Engineer: A tryptophan sits amid the helices of this site on the hemoglobin-like flavoprotein fused to a Roadblock/LC7 domain, from Methylacidiphilum.

The target sequence is: MTQERIKLIQKSWLYVMDKADEAGRLFYKRLFEVEPNVRSLFKENIEKQGKKLIDVINWIVLNLQDIDTVFGGAKELARRHVRYGVQVEHYPLVGHTLIWTLGNIIGKEWTKELEQAWTEAYEALSQVMIEEHKKGQ

The starting antibody Fv, numbered sequentially along each chain, is: VH: EVQLQQSGAELVRAGSSVKMSCKASGYNFTDNSLNWVKQRPGQGLEWIGYIDPYDGITKYNEKFKGKTTLTVDKSSSTAYMQLRSLTSEDSAVYFCARFPIFDFFDDEIYWGQGTTLTVSS VL: DIQMTQTTSSLSASLGDRVTISCRASQDITSFLNWYQQKPDGTVSLLIYYASNLASGVPSRFSGSGSGTDYSLTISNLEQEDIATYFCQQALSLPLTFGGGTKLEIK

Modelled complex:
Amino acid sequence: MTQERIKLIQKSWLYVMDKADEAGRLFYKRLFEVEPNVRSLFKENIEKQGKKLIDVINWIVLNLQDIDTVFGGAKELARRHVRYGVQVEHYPLVGHTLIWTLGNIIGKEWTKELEQAWTEAYEALSQVMIEEHKKGQ
Amino acid sequence: EVQLQQSGAELVRAGSSVKMSCKASGYNFTDNSLNWVKQRPGQGLEWIGYIDPYDGITKYNEKFKGKTTLTVDKSSSTAYMQLRSLTSEDSAVYFCARFPIFDFFDDEIYWGQGTTLTVSS
Amino acid sequence: DIQMTQTTSSLSASLGDRVTISCRASQDITSFLNWYQQKPDGTVSLLIYYASNLASGVPSRFSGSGSGTDYSLTISNLEQEDIATYFCQQALSLPLTFGGGTKLEIK
Repeated sequence: MTQERIKLIQKSWLYVMDKADEAGRLFYKRLFEVEPNVRSLFKENIEKQGKKLIDVINWIVLNLQDIDTVFGGAKELARRHVRYGVQVEHYPLVGHTLIWTLGNIIGKEWTKELEQAWTEAYEALSQVMIEEHKKGQ
Repeated sequence: EVQLQQSGAELVRAGSSVKMSCKASGYNFTDNSLNWVKQRPGQGLEWIGYIDPYDGITKYNEKFKGKTTLTVDKSSSTAYMQLRSLTSEDSAVYFCARFPIFDFFDDEIYWGQGTTLTVSS
Repeated sequence: DIQMTQTTSSLSASLGDRVTISCRASQDITSFLNWYQQKPDGTVSLLIYYASNLASGVPSRFSGSGSGTDYSLTISNLEQEDIATYFCQQALSLPLTFGGGTKLEIK
């Protein structure tokens, strides 16, 4: 991740935070449309789940300059996900859904470069989480 | 039923080192980072650092780099903090605490009872 | 580093009172804020996480509010067991930092 891409992500995220409730709802609506079977992994209502998702992403985005701490948090989360029944194939699903959601929320400011920056960040994070998930097996 | 049981009070000479412990029970020890916090008498709380028990990776507050070493023993579910080159400034109560790194949406934060350290000249 | 300020270091109130304790961050911490209670015996426990969520087992007379740089802990209907020191803590970035504490006494 270059500093330039980190700054692009952080700037674009401001648009999403202005529409945080909508972003959370849209993400889970899309996720359950694409893969209905994952709904059983979520114990709380969708409004609460949406808020939690946005808060986690917000923390990650705000700390991207301290990537080692972000990866530490991701590893902890991945270990908990194994106990929740999350599977390795769920990480690409979440990633594609997130990128789709950001594009829809950000709208005309969504560019190919921004899509690539967010995709790179998510793939780096998910790779760390997938590796940690496999260790817990 | 999560418990963090800390070792007993210590009285040590200035210039020496001390190692205190924090034994975890009631959860899977390697699931969450363990943090250490300093409280001097009548003063606020200072975060010292954390250790991830799974792989031993540490992060330190810059103020405590060189003063402290955090380690774990997975087999006994015990975390350790060593303080070196003790001065009267190190006299304090030291807490271990289980904070998930993503603790802002999670109420699974637990504190040990604290270990009192007194440094004599 | 993010500095956390609790301007009131001690506070006296009567049983049954409503008490508000303030906490200010040196920058926007976007609700990444916890409140802790330290009893006179030194025991520390979580009261509020993420600015406004009540931790399990904490009485409903405790509540948290605020956003940005300004946060508050409110205790309604003060009880004897609420004698403690209350700390705020930002959870946005390392190093984790705490307010100086507000000692609550019953007069």

Analyst: That tryptophan is target W59, touched by both antibody chains. Every structure and binding effect discussed here is computed, not measured.

Engineer: The first step is light-chain L92T in CDR-L3. The leucine rests on target L62, and its backbone hydrogen-bonds to W59 and N63. Is the mutation tolerated without loss of affinity?

Analyst: Yes, predicted affinity is about unchanged, so the starting design stays. Threonine keeps the backbone bonds while light-chain F32 takes over the contact with target L62, which may compensate.

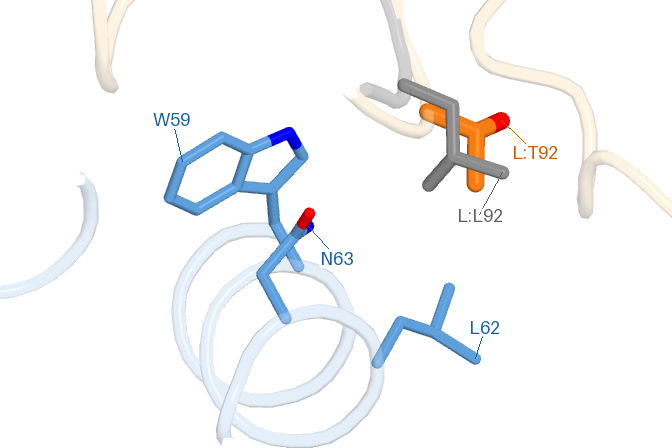
Light-chain L92T is shown with the old side chain gray, the new one orange, and target W59, L62 and N63 blue. The close-ups each come from a single predicted structure, whose polar contacts are dashed; the description keeps to bonds found in a majority of the models.

Engineer: Light-chain F32, in CDR-L1, lies against target W59. If light-chain F32K and L92S were the only differences, would binding remain the same?

Analyst: No, predicted binding falls sharply, and the pair is dropped. No reliable bound arrangement emerges. Losing the ring beside target W59 is a plausible cause, but the two mutations cannot be separated.

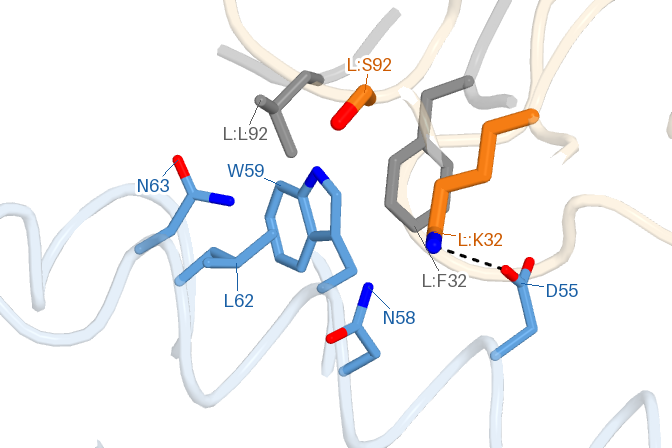
Light-chain F32K and L92S are shown with target D55, N58, W59, L62 and N63.

Engineer: Should light-chain F32Y, which adds a hydroxyl to that ring beside target W59, be considered a gain-of-binding variant?

Analyst: No, the predicted effect is neutral, and phenylalanine stays. Tyrosine still leans on target W59 and adds hydrogen bonds to N58 and the backbone of D55 and W59. These may only repay the cost of taking the hydroxyl out of water.

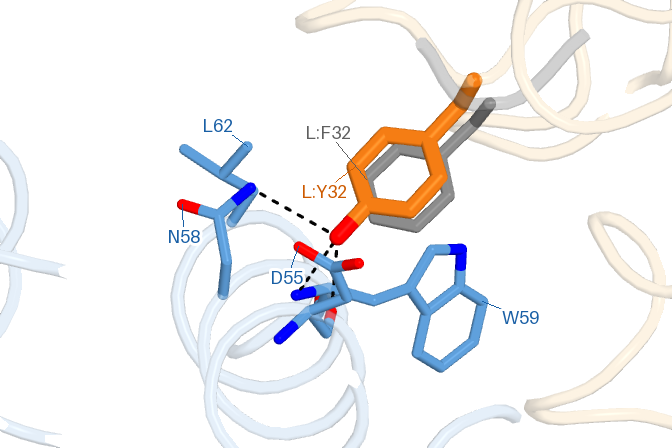
Light-chain F32Y is shown with target D55, N58, W59 and L62.

Engineer: Heavy-chain Y54, in CDR-H2, rests against target R79 and K135. Is Y54S predicted to improve on the best design so far?

Analyst: Yes, it is a predicted improvement and is carried forward. Serine only grazes target R79. Elsewhere, heavy-chain K59 gains a salt bridge to target D68 and the heavy-chain F102 backbone bonds to target E76, while CDR-H1 loses bonds to target R83 and E76. Removing the ring may let the antibody settle differently.

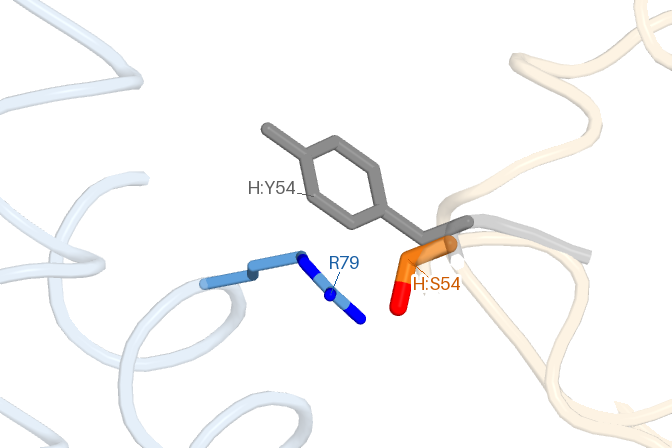
Heavy-chain Y54S is shown beside target R79, with the old binder laid onto the new pose.

Engineer: Light-chain T30, in CDR-L1, hydrogen-bonds to target N58. Is T30L tolerated without loss of affinity?

Analyst: No, predicted affinity drops, so threonine stays. Leucine reaches target L62, but its side chain cannot hydrogen-bond to N58. The nonpolar contact appears to be a poor substitute.

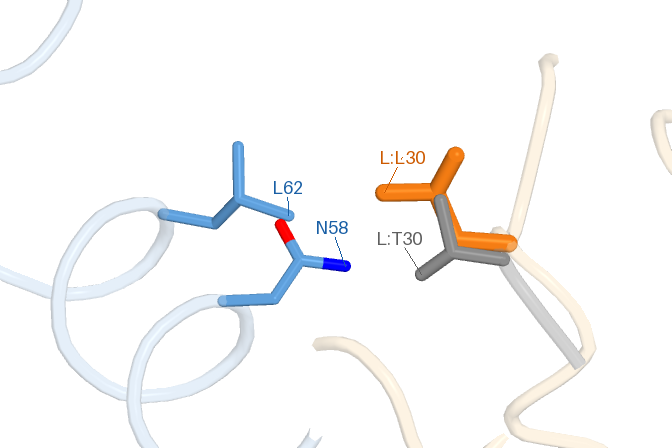
Light-chain T30L is shown with target N58 and L62, with the old binder laid onto the new pose.

Engineer: Heavy-chain S54 grazes target R79, while heavy-chain F102, in CDR-H3, nestles among target V56, W59, I60, G73 and L77. With S54N and F102L as the only differences, would binding remain the same?

Analyst: Yes, modelled binding is about the same, and neither is kept. Asparagine also just brushes target R79. Leucine retains W59, G73 and the backbone bond to E76, while heavy-chain F104 picks up target V56, perhaps covering for the smaller side chain.

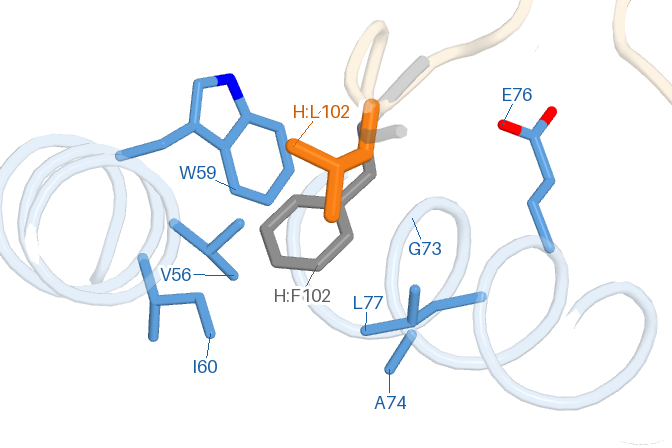
Heavy-chain F102L is shown with target V56, W59, I60, G73, A74, E76 and L77.

Engineer: Light-chain T30 bonds to target N58, and light-chain A91, in CDR-L3, hardly reaches target W59. Do T30Q and A91G together make a gain-of-binding variant?

Analyst: Yes, the pair gains predicted binding, and both are carried forward. Glutamine keeps the bond to target N58, and the glycine backbone bonds to W59. CDR-H1 also regains bonds to target E76, R79 and R83. The whole interface may sit better, though neither mutation can take the credit alone.

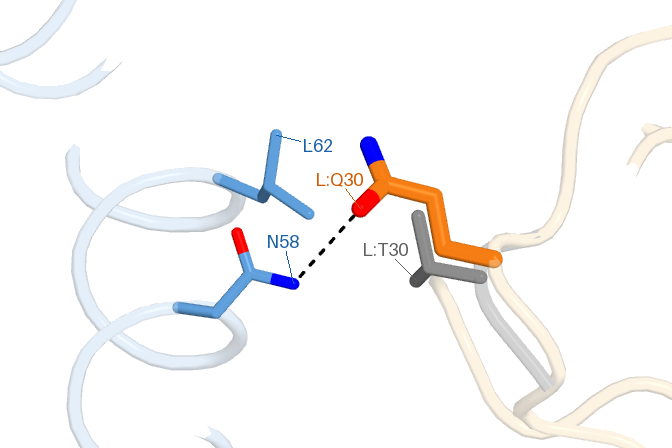
Light-chain T30Q is shown with target N58 and L62, with the old binder laid onto the new pose.

Engineer: Heavy-chain S54 now hydrogen-bonds to target R79, and light-chain G91 to target W59. Is heavy-chain S54R with light-chain G91A an improvement on the best design so far?

Analyst: No, they are predicted to be roughly equal, so neither mutation is adopted. Arginine forms a salt bridge with target E132 but lies against the like-charged R79, effects that may cancel. Alanine keeps the backbone bond to target W59, so that bond does not require glycine.

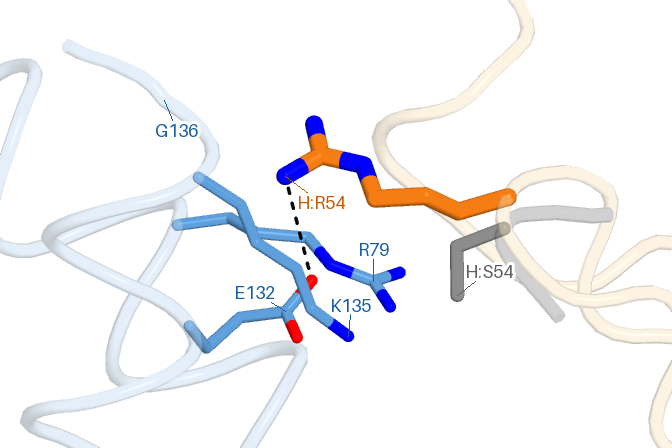
Heavy-chain S54R is shown with target R79, E132, K135 and G136.

Engineer: The backbone of heavy-chain S33, in CDR-H1, bonds to target E76, and heavy-chain D55, in CDR-H2, pairs with target K75. Are S33D and D55E tolerated together?

Analyst: No, much predicted affinity is lost, and both are discarded. The new aspartate finds no stable contact, and the glutamate switches to target K135. Repulsion from target E76 or the changed salt bridge could each contribute.

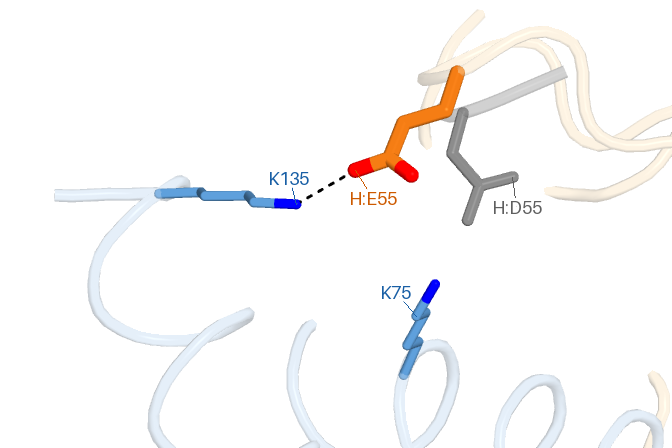
Heavy-chain D55E is shown with target K75 and K135.

Engineer: Light-chain F32 still lies against target W59. If F32W were the only difference, would binding remain the same?

Analyst: No, it is predicted to decrease greatly, so phenylalanine stays. The new ring still touches target W59, but heavy-chain F102, F104 and F105 lose contact with target I60, W59 and L77, respectively. Since tyrosine is tolerated, the bulkier double ring probably unseats CDR-H3.

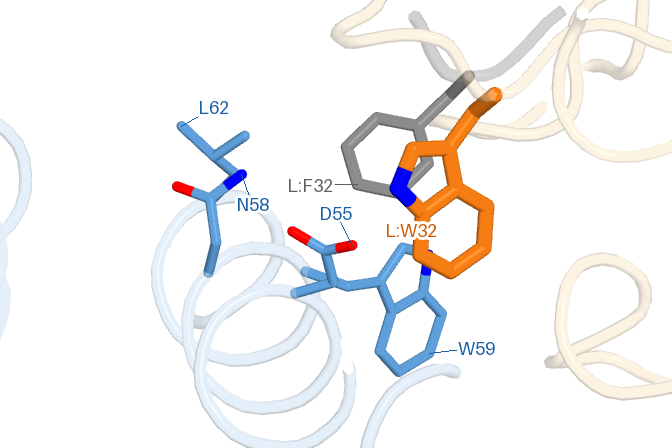
Light-chain F32W is shown with target D55, N58, W59 and L62.

Engineer: Heavy-chain D31, in CDR-H1, has a salt bridge to target R83 and a backbone bond to R79. Should D31W count as a gain-of-binding variant?

Analyst: No, it loses predicted binding and is set aside. Tryptophan preserves the backbone bond and leans on target R83, but that packing seems worth less than the charge pairing.

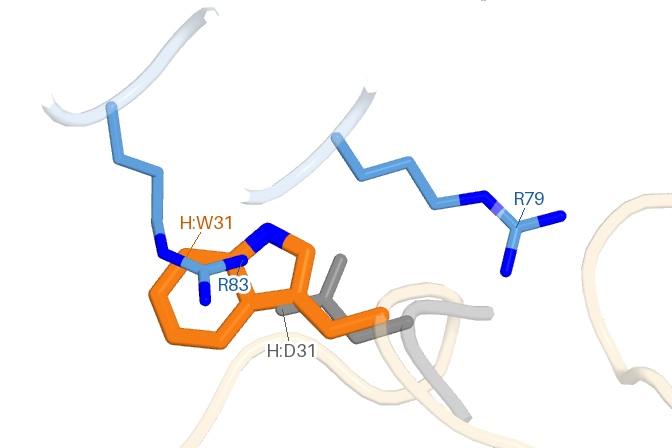
Heavy-chain D31W is shown with target R79 and R83.

Engineer: Heavy-chain I101, in CDR-H3, covers target W59, G72, G73 and E76, with a backbone bond to E76. Does I101N improve on the best design so far?

Analyst: No, the prediction is a large step backward, and isoleucine stays. Asparagine adds a hydrogen bond to target E76 but gives up W59, G72 and G73, and heavy-chain F104 and F105 lose some contacts too. The target's glycines likely leave a shallow patch that suits a nonpolar side chain.

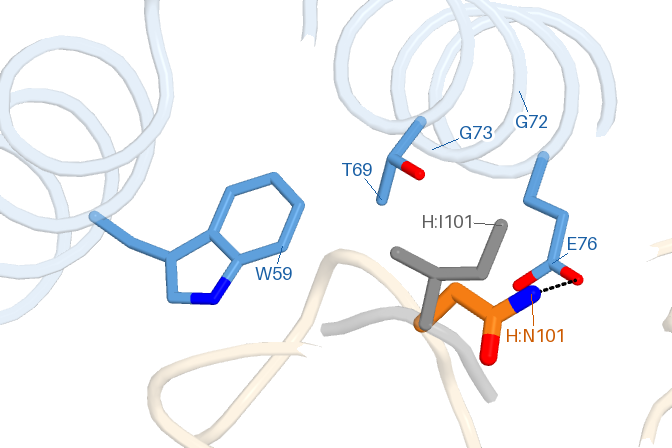
Heavy-chain I101N is shown with target W59, T69, G72, G73 and E76.

Engineer: Heavy-chain D52, in CDR-H2, forms a salt bridge with target R79. Is D52E tolerated without loss of affinity?

Analyst: Yes, predicted affinity even improves, and the mutation is kept. Glutamate pairs with target K75 instead, and heavy-chain S54 loses its bond to target R79. The longer side chain may place the charge more favorably.

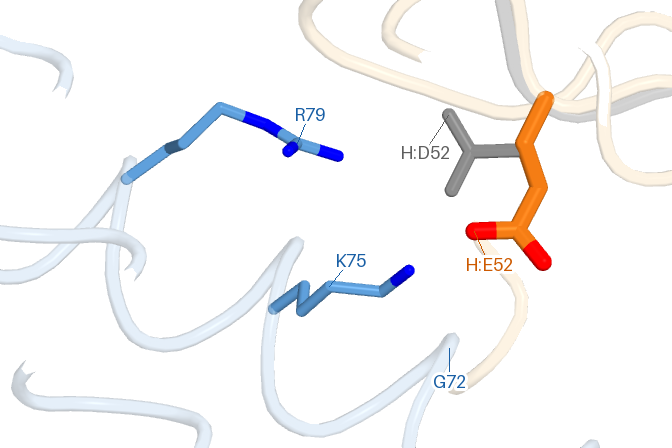
Heavy-chain D52E is shown with target G72, K75 and R79.

Engineer: Light-chain Q30 hydrogen-bonds to target N58 and rests on L62. If Q30K were the only difference, would binding remain the same?

Analyst: No, computed binding drops steeply, so glutamine stays. Lysine keeps target L62 but loses N58, as leucine does here, suggesting that this hydrogen bond matters. The salt bridge from heavy-chain E52 to target K75 also disappears.

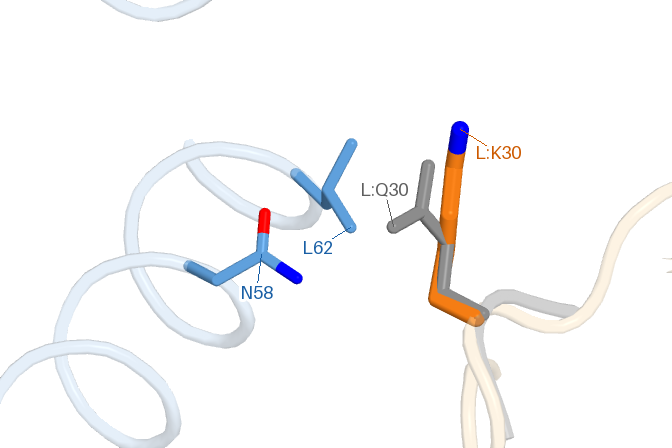
Light-chain Q30K is shown with target N58 and L62.

Engineer: Which design is best overall?

Analyst: The one with heavy-chain D52E and Y54S and light-chain T30Q and A91G. It is predicted to bind far better than the start, and its interface is modelled with confidence.

Its sequence is: VH: EVQLQQSGAELVRAGSSVKMSCKASGYNFTDNSLNWVKQRPGQGLEWIGYIEPSDGITKYNEKFKGKTTLTVDKSSSTAYMQLRSLTSEDSAVYFCARFPIFDFFDDEIYWGQGTTLTVSS VL: DIQMTQTTSSLSASLGDRVTISCRASQDIQSFLNWYQQKPDGTVSLLIYYASNLASGVPSRFSGSGSGTDYSLTISNLEQEDIATYFCQQGLSLPLTFGGGTKLEIK

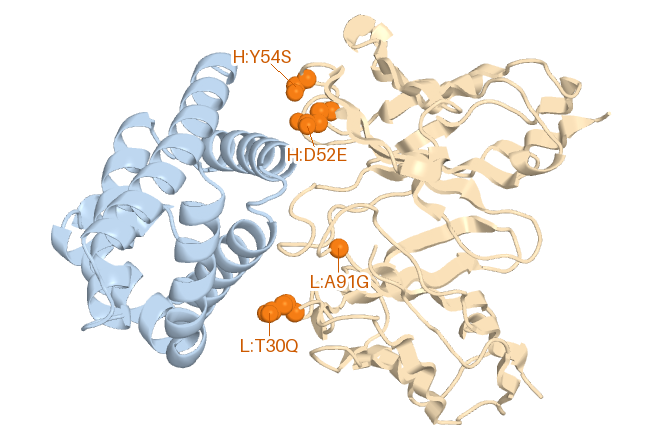
The final complex is shown with the target pale blue, the binder pale orange, and side chains that differ from the start as orange spheres.

Engineer: What does this target want from a binder?

Analyst: The predictions favor a nonpolar core, with heavy-chain I101, F102, F104 and F105 covering the surface around target V56, W59, G73 and L77. Leucine also serves at heavy-chain 102, at least alongside S54N. Beside target W59, light-chain 32 does best as phenylalanine or tyrosine, while light-chain 91 and 92 supply backbone hydrogen bonds.

Around that core, they favor a partner for target N58 at light-chain 30, such as glutamine, and acids facing the target's basic residues: heavy-chain D31 for R83, and heavy-chain E52 and D55 for K75. Serine is preferred to tyrosine at heavy-chain 54.

They disfavor asparagine at heavy-chain 101, tryptophan at heavy-chain 31 or light-chain 32, and leucine or lysine at light-chain 30. Light-chain F32K with L92S and heavy-chain S33D with D55E are disfavored as pairs. An added hydrogen bond alone does not ensure better predicted binding, especially when it costs packing in the core.